# A nanobody on a conserved protein from Lactobacillus crispatus

The surface this nanobody covers is mostly helical, with a short stretch of strand at one side, and mixes hydrophobic side chains with charged ones. It belongs to our target, a conserved protein from Lactobacillus crispatus.

Target sequence: MYKIVFYQDKNGRREVEEYLKRISSSKQLNDKRVAGKLCYQLELLELLGPQIEYPQARFLRGLKYPIWELRPLPERVFFIAWQKDNFVLLSHYTKDQNKTDIKQLNHAIRLADDWFERFGK

Starting nanobody: QVQLQESGGGLVQAGGSLRLSCAASERSGRISMMGWYRQAPGKEREFVATIIFRDITNYADSVKGRFTISRDNAKNTVYLQMNSLKPEDTAVYYCAALAVRDDEVEEYWGQGTQVTVSS

In silico complex, binder last:
Amino acid sequence: MYKIVFYQDKNGRREVEEYLKRISSSKQLNDKRVAGKLCYQLELLELLGPQIEYPQARFLRGLKYPIWELRPLPERVFFIAWQKDNFVLLSHYTKDQNKTDIKQLNHAIRLADDWFERFGK
Amino acid sequence: QVQLQESGGGLVQAGGSLRLSCAASERSGRISMMGWYRQAPGKEREFVATIIFRDITNYADSVKGRFTISRDNAKNTVYLQMNSLKPEDTAVYYCAALAVRDDEVEEYWGQGTQVTVSS
């Protein structure tokens, strides 16, 4: 069994947790769909950890950190492994097929830098 | 298919308490989220509370501090403890669930249970 941790910045903001709360109370069909998928994928991540399979999650190669993405489409949630059997959920974004992926990935890397600086690897 | 069965509604004096239950008859166990909504006469259905992943909870501002949502994952059952009830809480309360099947998300609703708070 793996543990899911929500990234918290220096101001106490928990981007992914706050997002999940917001969409879980939304009347919008798209928000409900993302909420359902994300919760399901988080339960799979707790159960399977690194054995979680595409298309639910994808490992991103060639990066500073072993970053993964959950895929509650059209949303993405970036996460990393931390301290054996923990996963830290960093950030989320709605996929734009173009430039947004690079910018959002760099954002996730910066959050991972902050997390490891404060709490260790 | 998910079927939701609410129970626990009724008539109660202002200041009183009720506990609603919603049991899900689920064949796959793939319910990812459950929550409560309510609809007063002449008004739109409004959000009350949800419980998602682990025990992350969210509440409408109008019920914060008075209502508590909880769940028993082994029974696929969600509860709504309603304390310090006010006449304004009078409504039909609906249980809702999101289930994931074959990468599709489906929303299910109970038939509702009446809560009436007398002054």
């Amino acid at each position: 069994m793996y543990k899911i941790v929500f990234y918290q910045d220096k101001n106490g903001r928990r981007e992914v947790e706050e997002y999940l709360k917001r969409i879980s109370s939304s009347k919008q069909l798209n928000d409900k769909r993302v909420a359902g998928k994300l919760c399901y994928q988080l339960e799979l991540l707790e159960l399977l950890g690194p054995q979680i399979e595409y298309p639910q999650a994808r490992f991103l190669r060639g990066l500073k950190y072993p970053i993964w993405e959950l895929r509650p489409l059209p949303e993405r949630v970036f996460f990393i492994a931390w301290q054996k059997d923990n996963f830290v959920l960093l950030s989320h974004y709605t996929k734009d097929q173009n430039k947004t992926d690079i910018k959002q990935l760099n954002h996730a890397i910066r959050l991972a830098d902050d997390w490891f600086e404060r709490f260790g690897k | 298919q998910v079927q939701l069965q609410e129970s626990g509604g009724g008539l109660v004096q202002a200041g009183g308490s009720l506990r609603l239950s919603c049991a899900a008859s689920e064949r796959s166990g793939r319910i990812s989220m459950m929550g409560w909504y309510r609809q007063a006469p002449g008004k739109e259905r409004e959000f009350v509370a949800t419980i998602i992943f682990r025990d992350i909870t969210n509440y409408a501002d109008s019920v914060k501090g008075r209502f508590t949502i909880s769940r028993d994952n082994a029974k696929n059952t969600v509860y709504l403890q309603m304390n310090s009830l006010k006449p304004e809480d009078t409504a039909v309360y609906y249980c809702a669930a999101l289930a994931v099947r074959d990468d599709e998300v489906e929303e299910y609703w109970g038939q509702g249970t009446q809560v009436t708070v007398s002054s």

All structures and outcomes here are computed, and none has been confirmed by experiment. Residues are numbered sequentially along each chain, not by an antibody scheme. Every change is in the binder, and each mutant is built on the best design so far and compared with it.

## The loops over the target's central helix

How would you characterise the effect of S to T at position 32 together with L to I at position 98?

Result: Favourable; predicted binding improves, and both changes carry forward. In CDR1, T32 keeps serine's hydrogen bond to the backbone of target G36. In CDR3, I98 only grazes target K32, which leucine rested against, while binder Y37 gains a hydrogen bond to that lysine. Both new side chains branch near the backbone and may steady their loops, but neither can be credited alone.

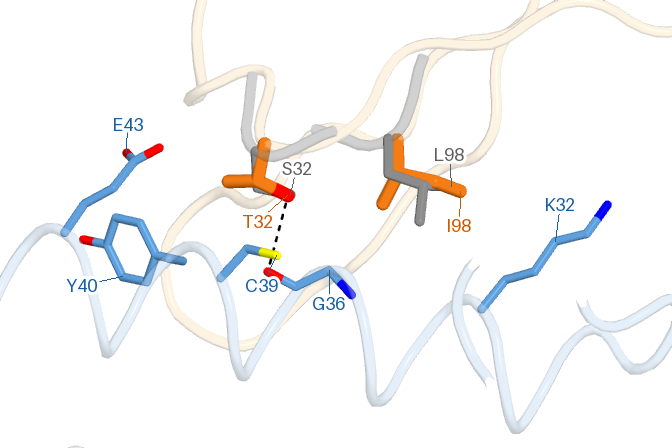
S to T at position 32 and L to I at position 98, with old side chains gray, new ones orange, and target residues including K32, G36 and Y40 blue. The close-ups each come from a single predicted structure, whose polar contacts are dashed; the text follows the consensus of the predictions, so the two can differ.

True or false: would F to N at position 53 cost the binder some binding?

Result: True, and the predicted loss is large. In CDR2, F53 lies against target I4, C39, L42, E43 and E46. The small, polar asparagine only brushes target E46, probably leaving the hydrophobic part of this patch uncovered.

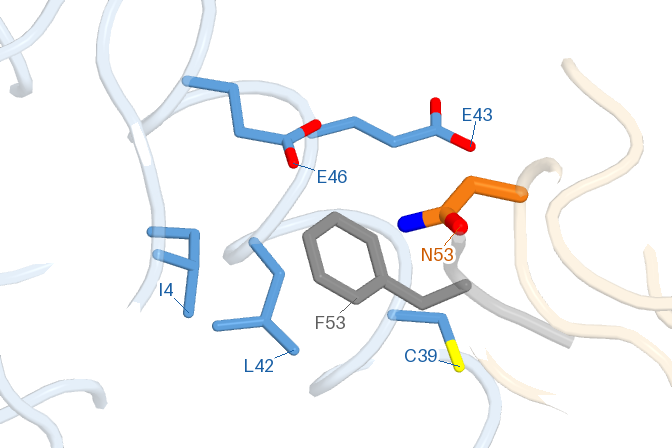
F to N at position 53, beside target I4, C39, L42 and E46.

What is your estimate: does F to A at position 53 improve, impair or maintain binding?

Result: It likely impairs it, by a wide computed margin. Alanine is nonpolar yet scarcely reaches target C39, which suggests that this patch needs bulk as well as hydrophobic character.

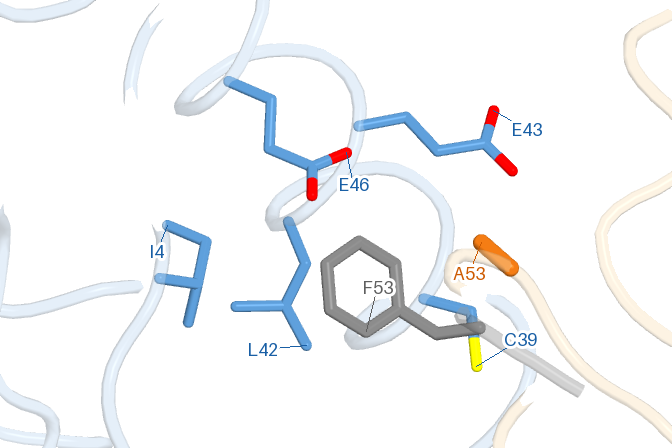
F to A at position 53, beside target I4, C39 and L42.

Does R to H at position 30 sacrifice binding strength?

Result: No, predicted strength is about the same, and R30 stays. Arginine lies against target Y40 and forms a salt bridge with target E43. Histidine touches both and hydrogen-bonds to the glutamate, apparently an adequate substitute.

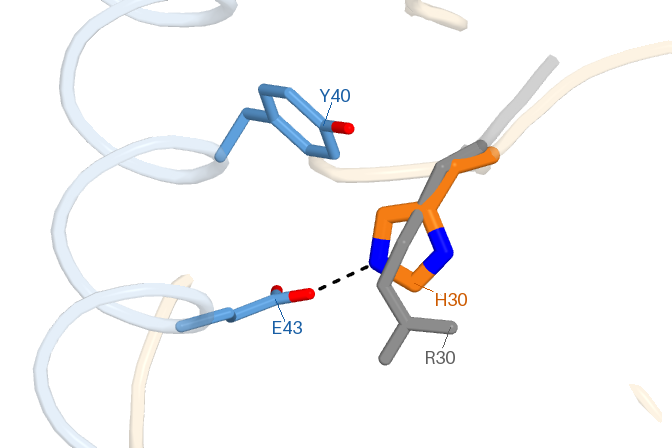
R to H at position 30, near target Y40 and E43.

Would the mutant with V to Q at position 105 be a stronger or a weaker candidate?

Result: Much weaker, by prediction. V105 sits against target R33 and K37, whereas glutamine leaves the arginine and contacts target G36 and K37. A longer, polar side chain may fit poorly here, though so small a shift hardly explains the size of the loss.

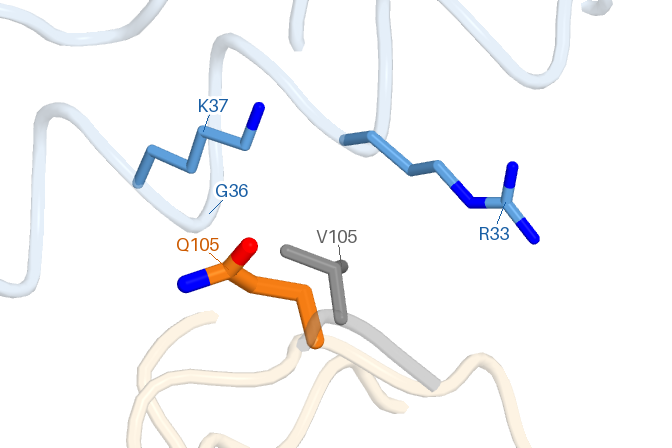
V to Q at position 105, with target R33, G36 and K37.

What is the effect on binding of R to K at position 54 plus V to Y at position 100?

Result: Neutral; modelled binding is essentially unaltered, and neither change is kept. Lysine preserves the salt bridge to target E46. Tyrosine, like valine, contacts target Y40, and it adds a hydrogen bond to target Q56. Binder positions 32, 33 and 100 all lose packing against target G36, so gains and losses may cancel.

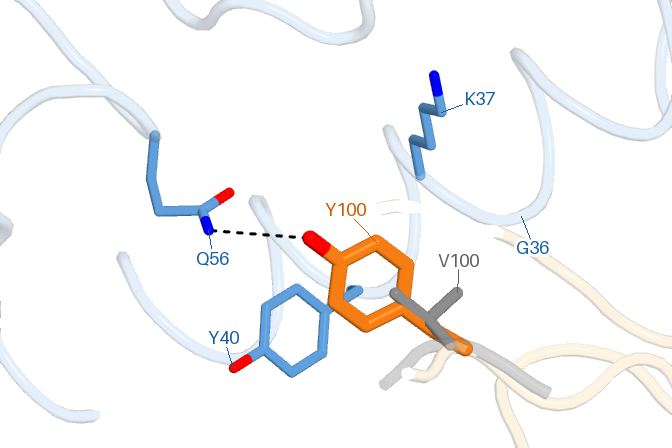
V to Y at position 100, among target G36, K37, Y40 and Q56.

## CDR2 and the neighbouring loops

True or false: would F to W at position 53 with I to M at position 56 give up some binding?

Result: False; the mutant gains predicted binding and becomes the best design so far. Tryptophan keeps most of phenylalanine's contacts, reaches target F6 and, having a ring NH, hydrogen-bonds to target E46. Flexible methionine retains isoleucine's contacts with target F6 and K21 and adds target E17 and L20. Fuller coverage plausibly helps, through either change or both.

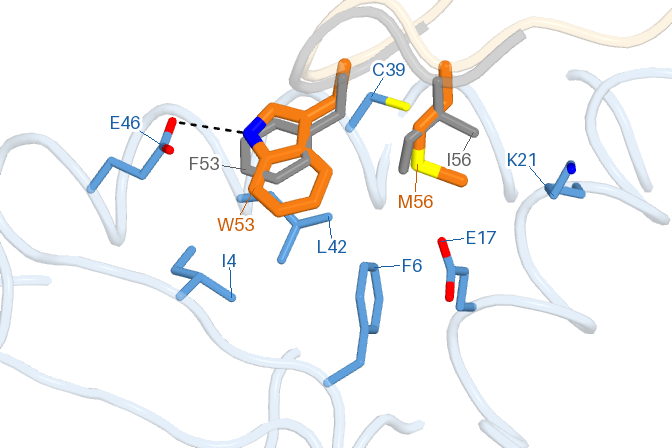
F to W at position 53 and I to M at position 56, with target I4, F6, E17, K21 and E46.

Would you expect T to K at position 50 with E to V at position 107 to improve, impair or maintain binding?

Result: The pair is predicted to impair it severely. E107 touches target L29 and forms a salt bridge with target K32, and valine does neither. Lysine presses against target S24, which threonine only skimmed, and binder T32 loses its hydrogen bond. The lost charge pair, crowding at position 50, or both could be responsible.

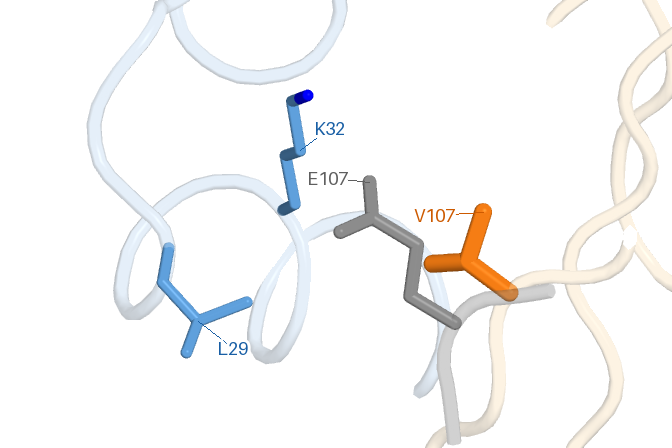
E to V at position 107, near target L29 and K32.

Is binding strength sacrificed by W to N at position 53?

Result: Yes, a great deal in the prediction. Asparagine touches target C39 and hydrogen-bonds to its backbone but gives up target I4, F6, L42 and E46. One polar bond seems a poor exchange for a broad ring.

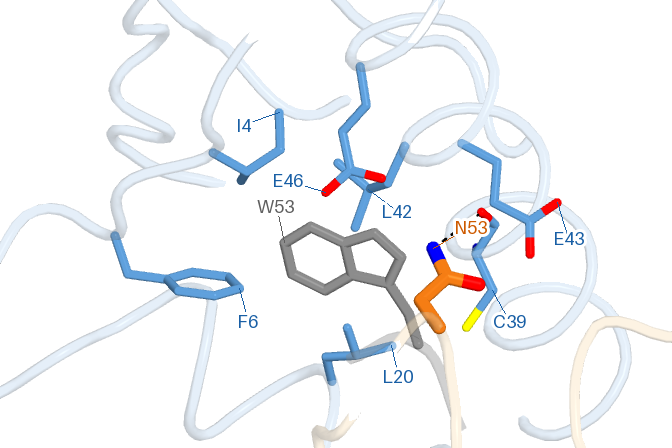
W to N at position 53, beside target I4, F6, C39 and L42.

Does T to E at position 32 make a stronger or a weaker candidate?

Result: Neither; it seems equivalent as modelled, and T32 stays. Glutamate loses the hydrogen bond to target G36 and sits near the like charge of target E43, while lying against target C39 and Y40. The contacts do not readily explain this tolerance.

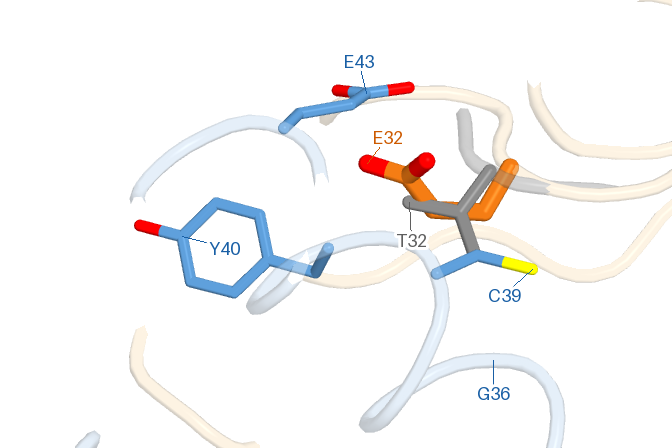
T to E at position 32, among target G36, C39, Y40 and E43.

How would you describe the effect of W to S at position 53?

Result: Unfavourable; predicted binding suffers greatly. Serine makes no lasting contact with the target and is presumably too short and polar for the patch that tryptophan covers.

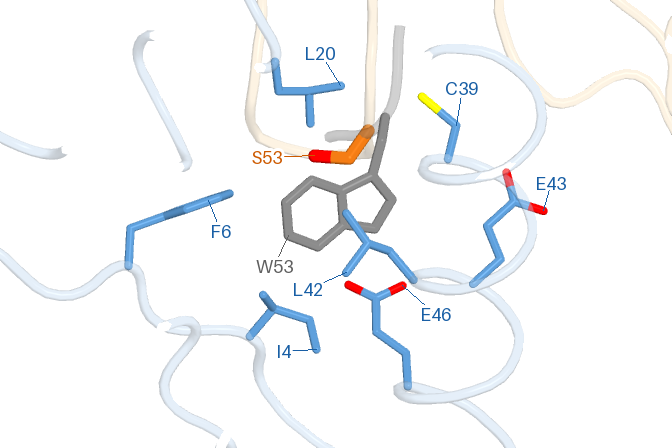
W to S at position 53, beside target I4, F6, L42 and E46.

True or false: would T to L at position 50 with W to L at position 53 cost some binding?

Result: True, predicted binding falls. L50 makes fuller contact with target S24, but L53 keeps only target C39 and L42 of tryptophan's partners. The loss is milder than with serine or asparagine, consistent with partial hydrophobic cover, although the second change clouds the comparison.

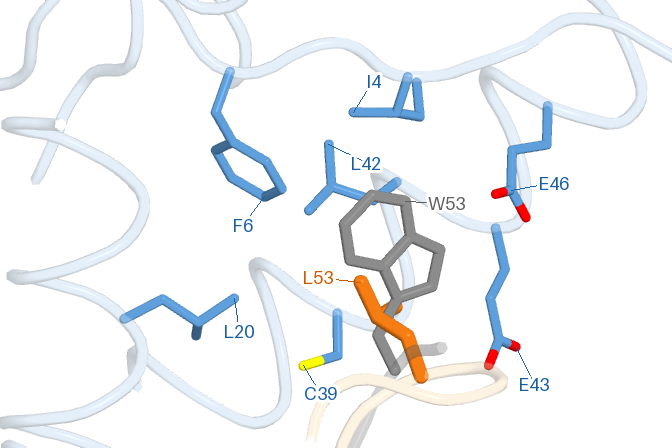
W to L at position 53, beside target F6, C39, L42 and E46.

Does R to A at position 30 with R to K at position 54 improve, impair or maintain binding?

Result: It likely impairs it, according to the prediction. K54 still pairs with target E46, while A30 keeps target Y40 but loses the salt bridge to target E43. Since lysine was tolerated in an earlier pair, suspicion falls on position 30, though this mutant does not isolate it.

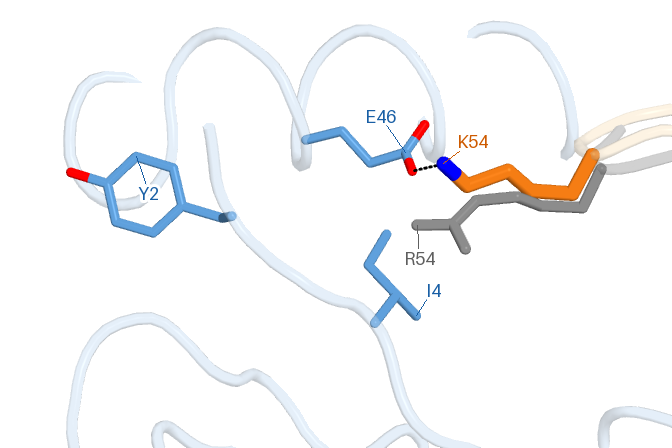
R to K at position 54, near target Y2, I4 and E46.

## CDR3 and the edges of the site

Does V to A at position 105 sacrifice binding strength?

Result: No, predicted strength improves, and A105 carries forward. Alanine keeps valine's contacts with target R33 and K37, and its backbone now hydrogen-bonds to that arginine. Binder D103 also gains a hydrogen bond to target Q56. The smaller side chain may let CDR3 settle closer.

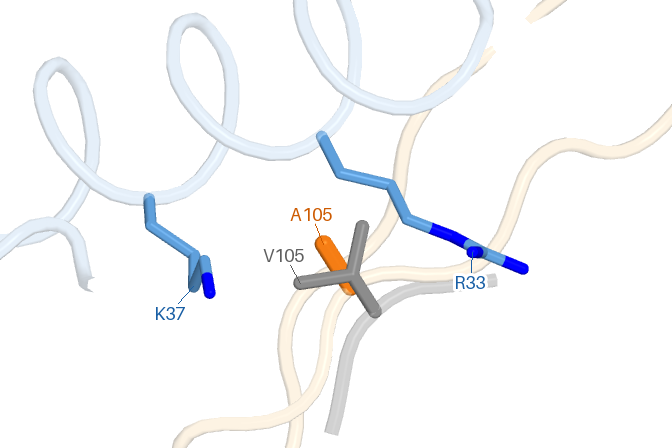
V to A at position 105, with target R33 and K37.

Would A to W at position 105 give a stronger or a weaker candidate?

Result: Weaker, the prediction suggests. Tryptophan reaches target L29 but loses target K37 and the backbone hydrogen bond to target R33. Bulk may displace the loop, although size cannot be everything, since glutamine produced a steeper drop.

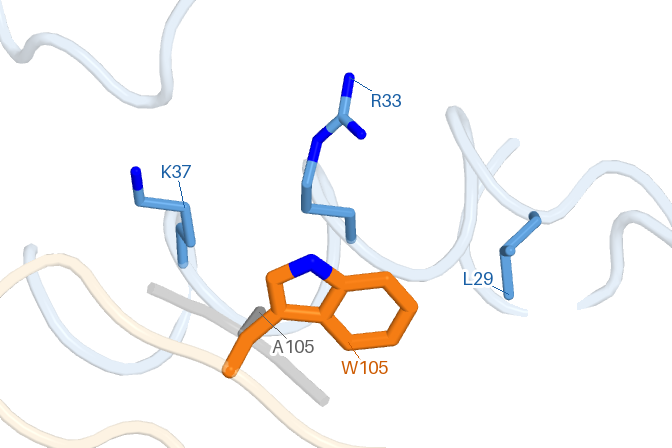
A to W at position 105, with target L29, R33 and K37.

How does binding respond to W to D at position 53 together with E to Y at position 107?

Result: Very unfavourably; predicted binding suffers badly. The mutant cannot be placed reliably on the target, so its contacts cannot be read. Aspartate would put a negative charge near target E46 in place of the ring, and tyrosine cannot keep the salt bridge to target K32. Either might contribute.

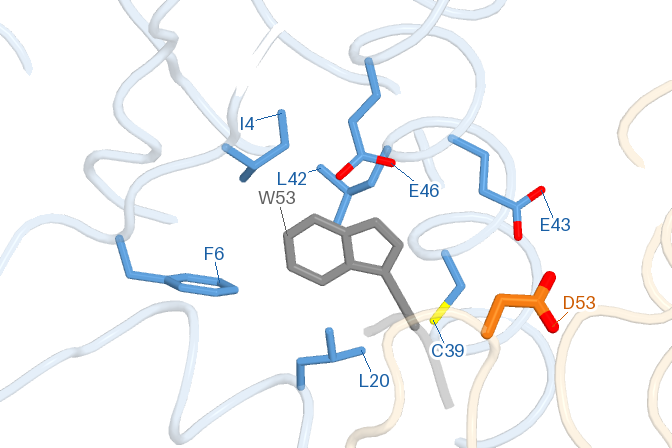
W to D at position 53, with target I4, F6, C39 and E46.

True or false: would R to P at position 30 with N to D at position 58 cost some binding?

Result: True, some computed binding is lost. Proline, like alanine, keeps target Y40 but cannot pair with target E43. Aspartate retains the hydrogen bond to target S25 but loses the one to the backbone of target K21, probably because it lacks asparagine's amide donor. We cannot separate the two effects.

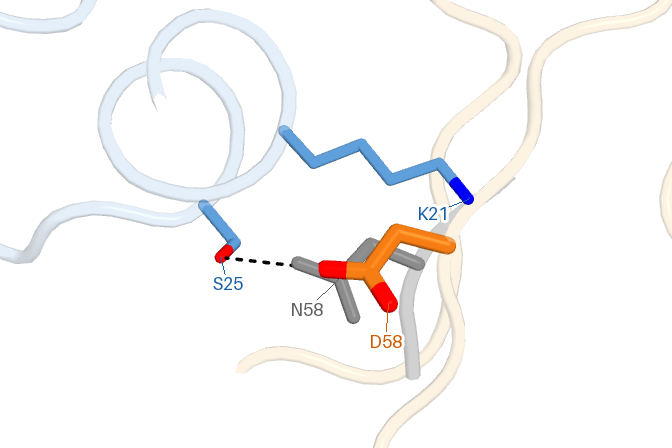
N to D at position 58, near target K21 and S25.

What would you estimate for I to P at position 98: is binding improved, impaired or maintained?

Result: Likely impaired, with a large predicted drop. I98 now rests against target K32 and G36, and proline keeps only the glycine. Binder R30 also loses its salt bridge and binder T32 its hydrogen bond, so proline's constrained backbone may reshape CDR3 and disturb CDR1.

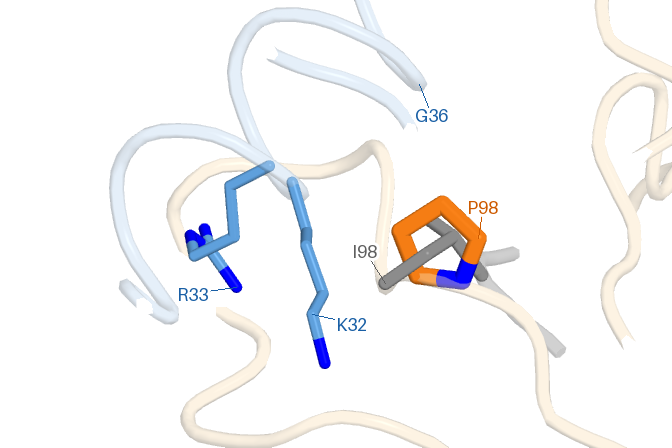
I to P at position 98, with target K32, R33 and G36.

Is any strength sacrificed by R to H at position 54?

Result: No, modelled strength is roughly preserved, and R54 stays. Arginine forms a salt bridge with target E46 and a hydrogen bond to the backbone of target I4. Histidine touches and hydrogen-bonds to the glutamate alone, which appears to suffice.

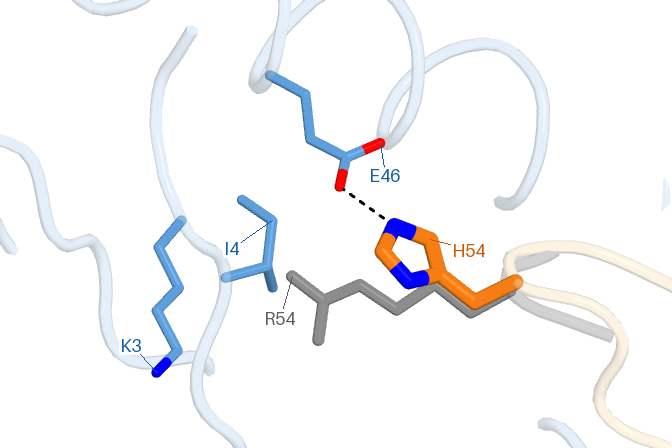
R to H at position 54, near target K3, I4 and E46.

## The whole interface

The best design overall carries T32, W53, M56, I98 and A105, and is predicted to bind far better than the start.

Final sequence: QVQLQESGGGLVQAGGSLRLSCAASERSGRITMMGWYRQAPGKEREFVATIIWRDMTNYADSVKGRFTISRDNAKNTVYLQMNSLKPEDTAVYYCAAIAVRDDEAEEYWGQGTQVTVSS

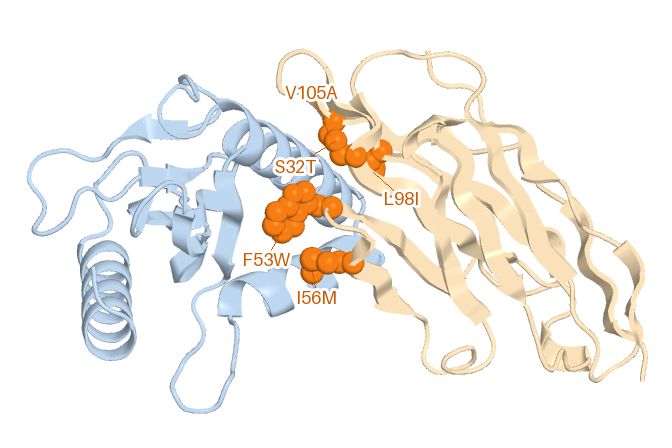
The final complex, with the target pale blue, the binder pale orange and the side chains that differ from the start as orange spheres.

So what does this target want from a binder? Most clearly, the predictions favour a large aromatic at position 53, covering target I4, C39 and L42. Tryptophan, paired with methionine at 56, does best. At position 105 they favour a small side chain, alanine, beside target R33 and K37.

Around these, they favour polar partners for the target's glutamates: arginine or histidine at 30 for E43, and arginine, lysine or histidine at 54 for E46. On the weaker evidence of paired changes, they also favour threonine at 50, asparagine at 58, isoleucine at 98 and glutamate at 107, opposite target K32. Position 32 accepts either threonine or glutamate.

The predictions argue against small or strongly polar residues at 53, glutamine or tryptophan at 105, and proline at 98. Mutants that leave position 30 or 107 without a bond to its charged partner also fare poorly, so those pairings are worth preserving.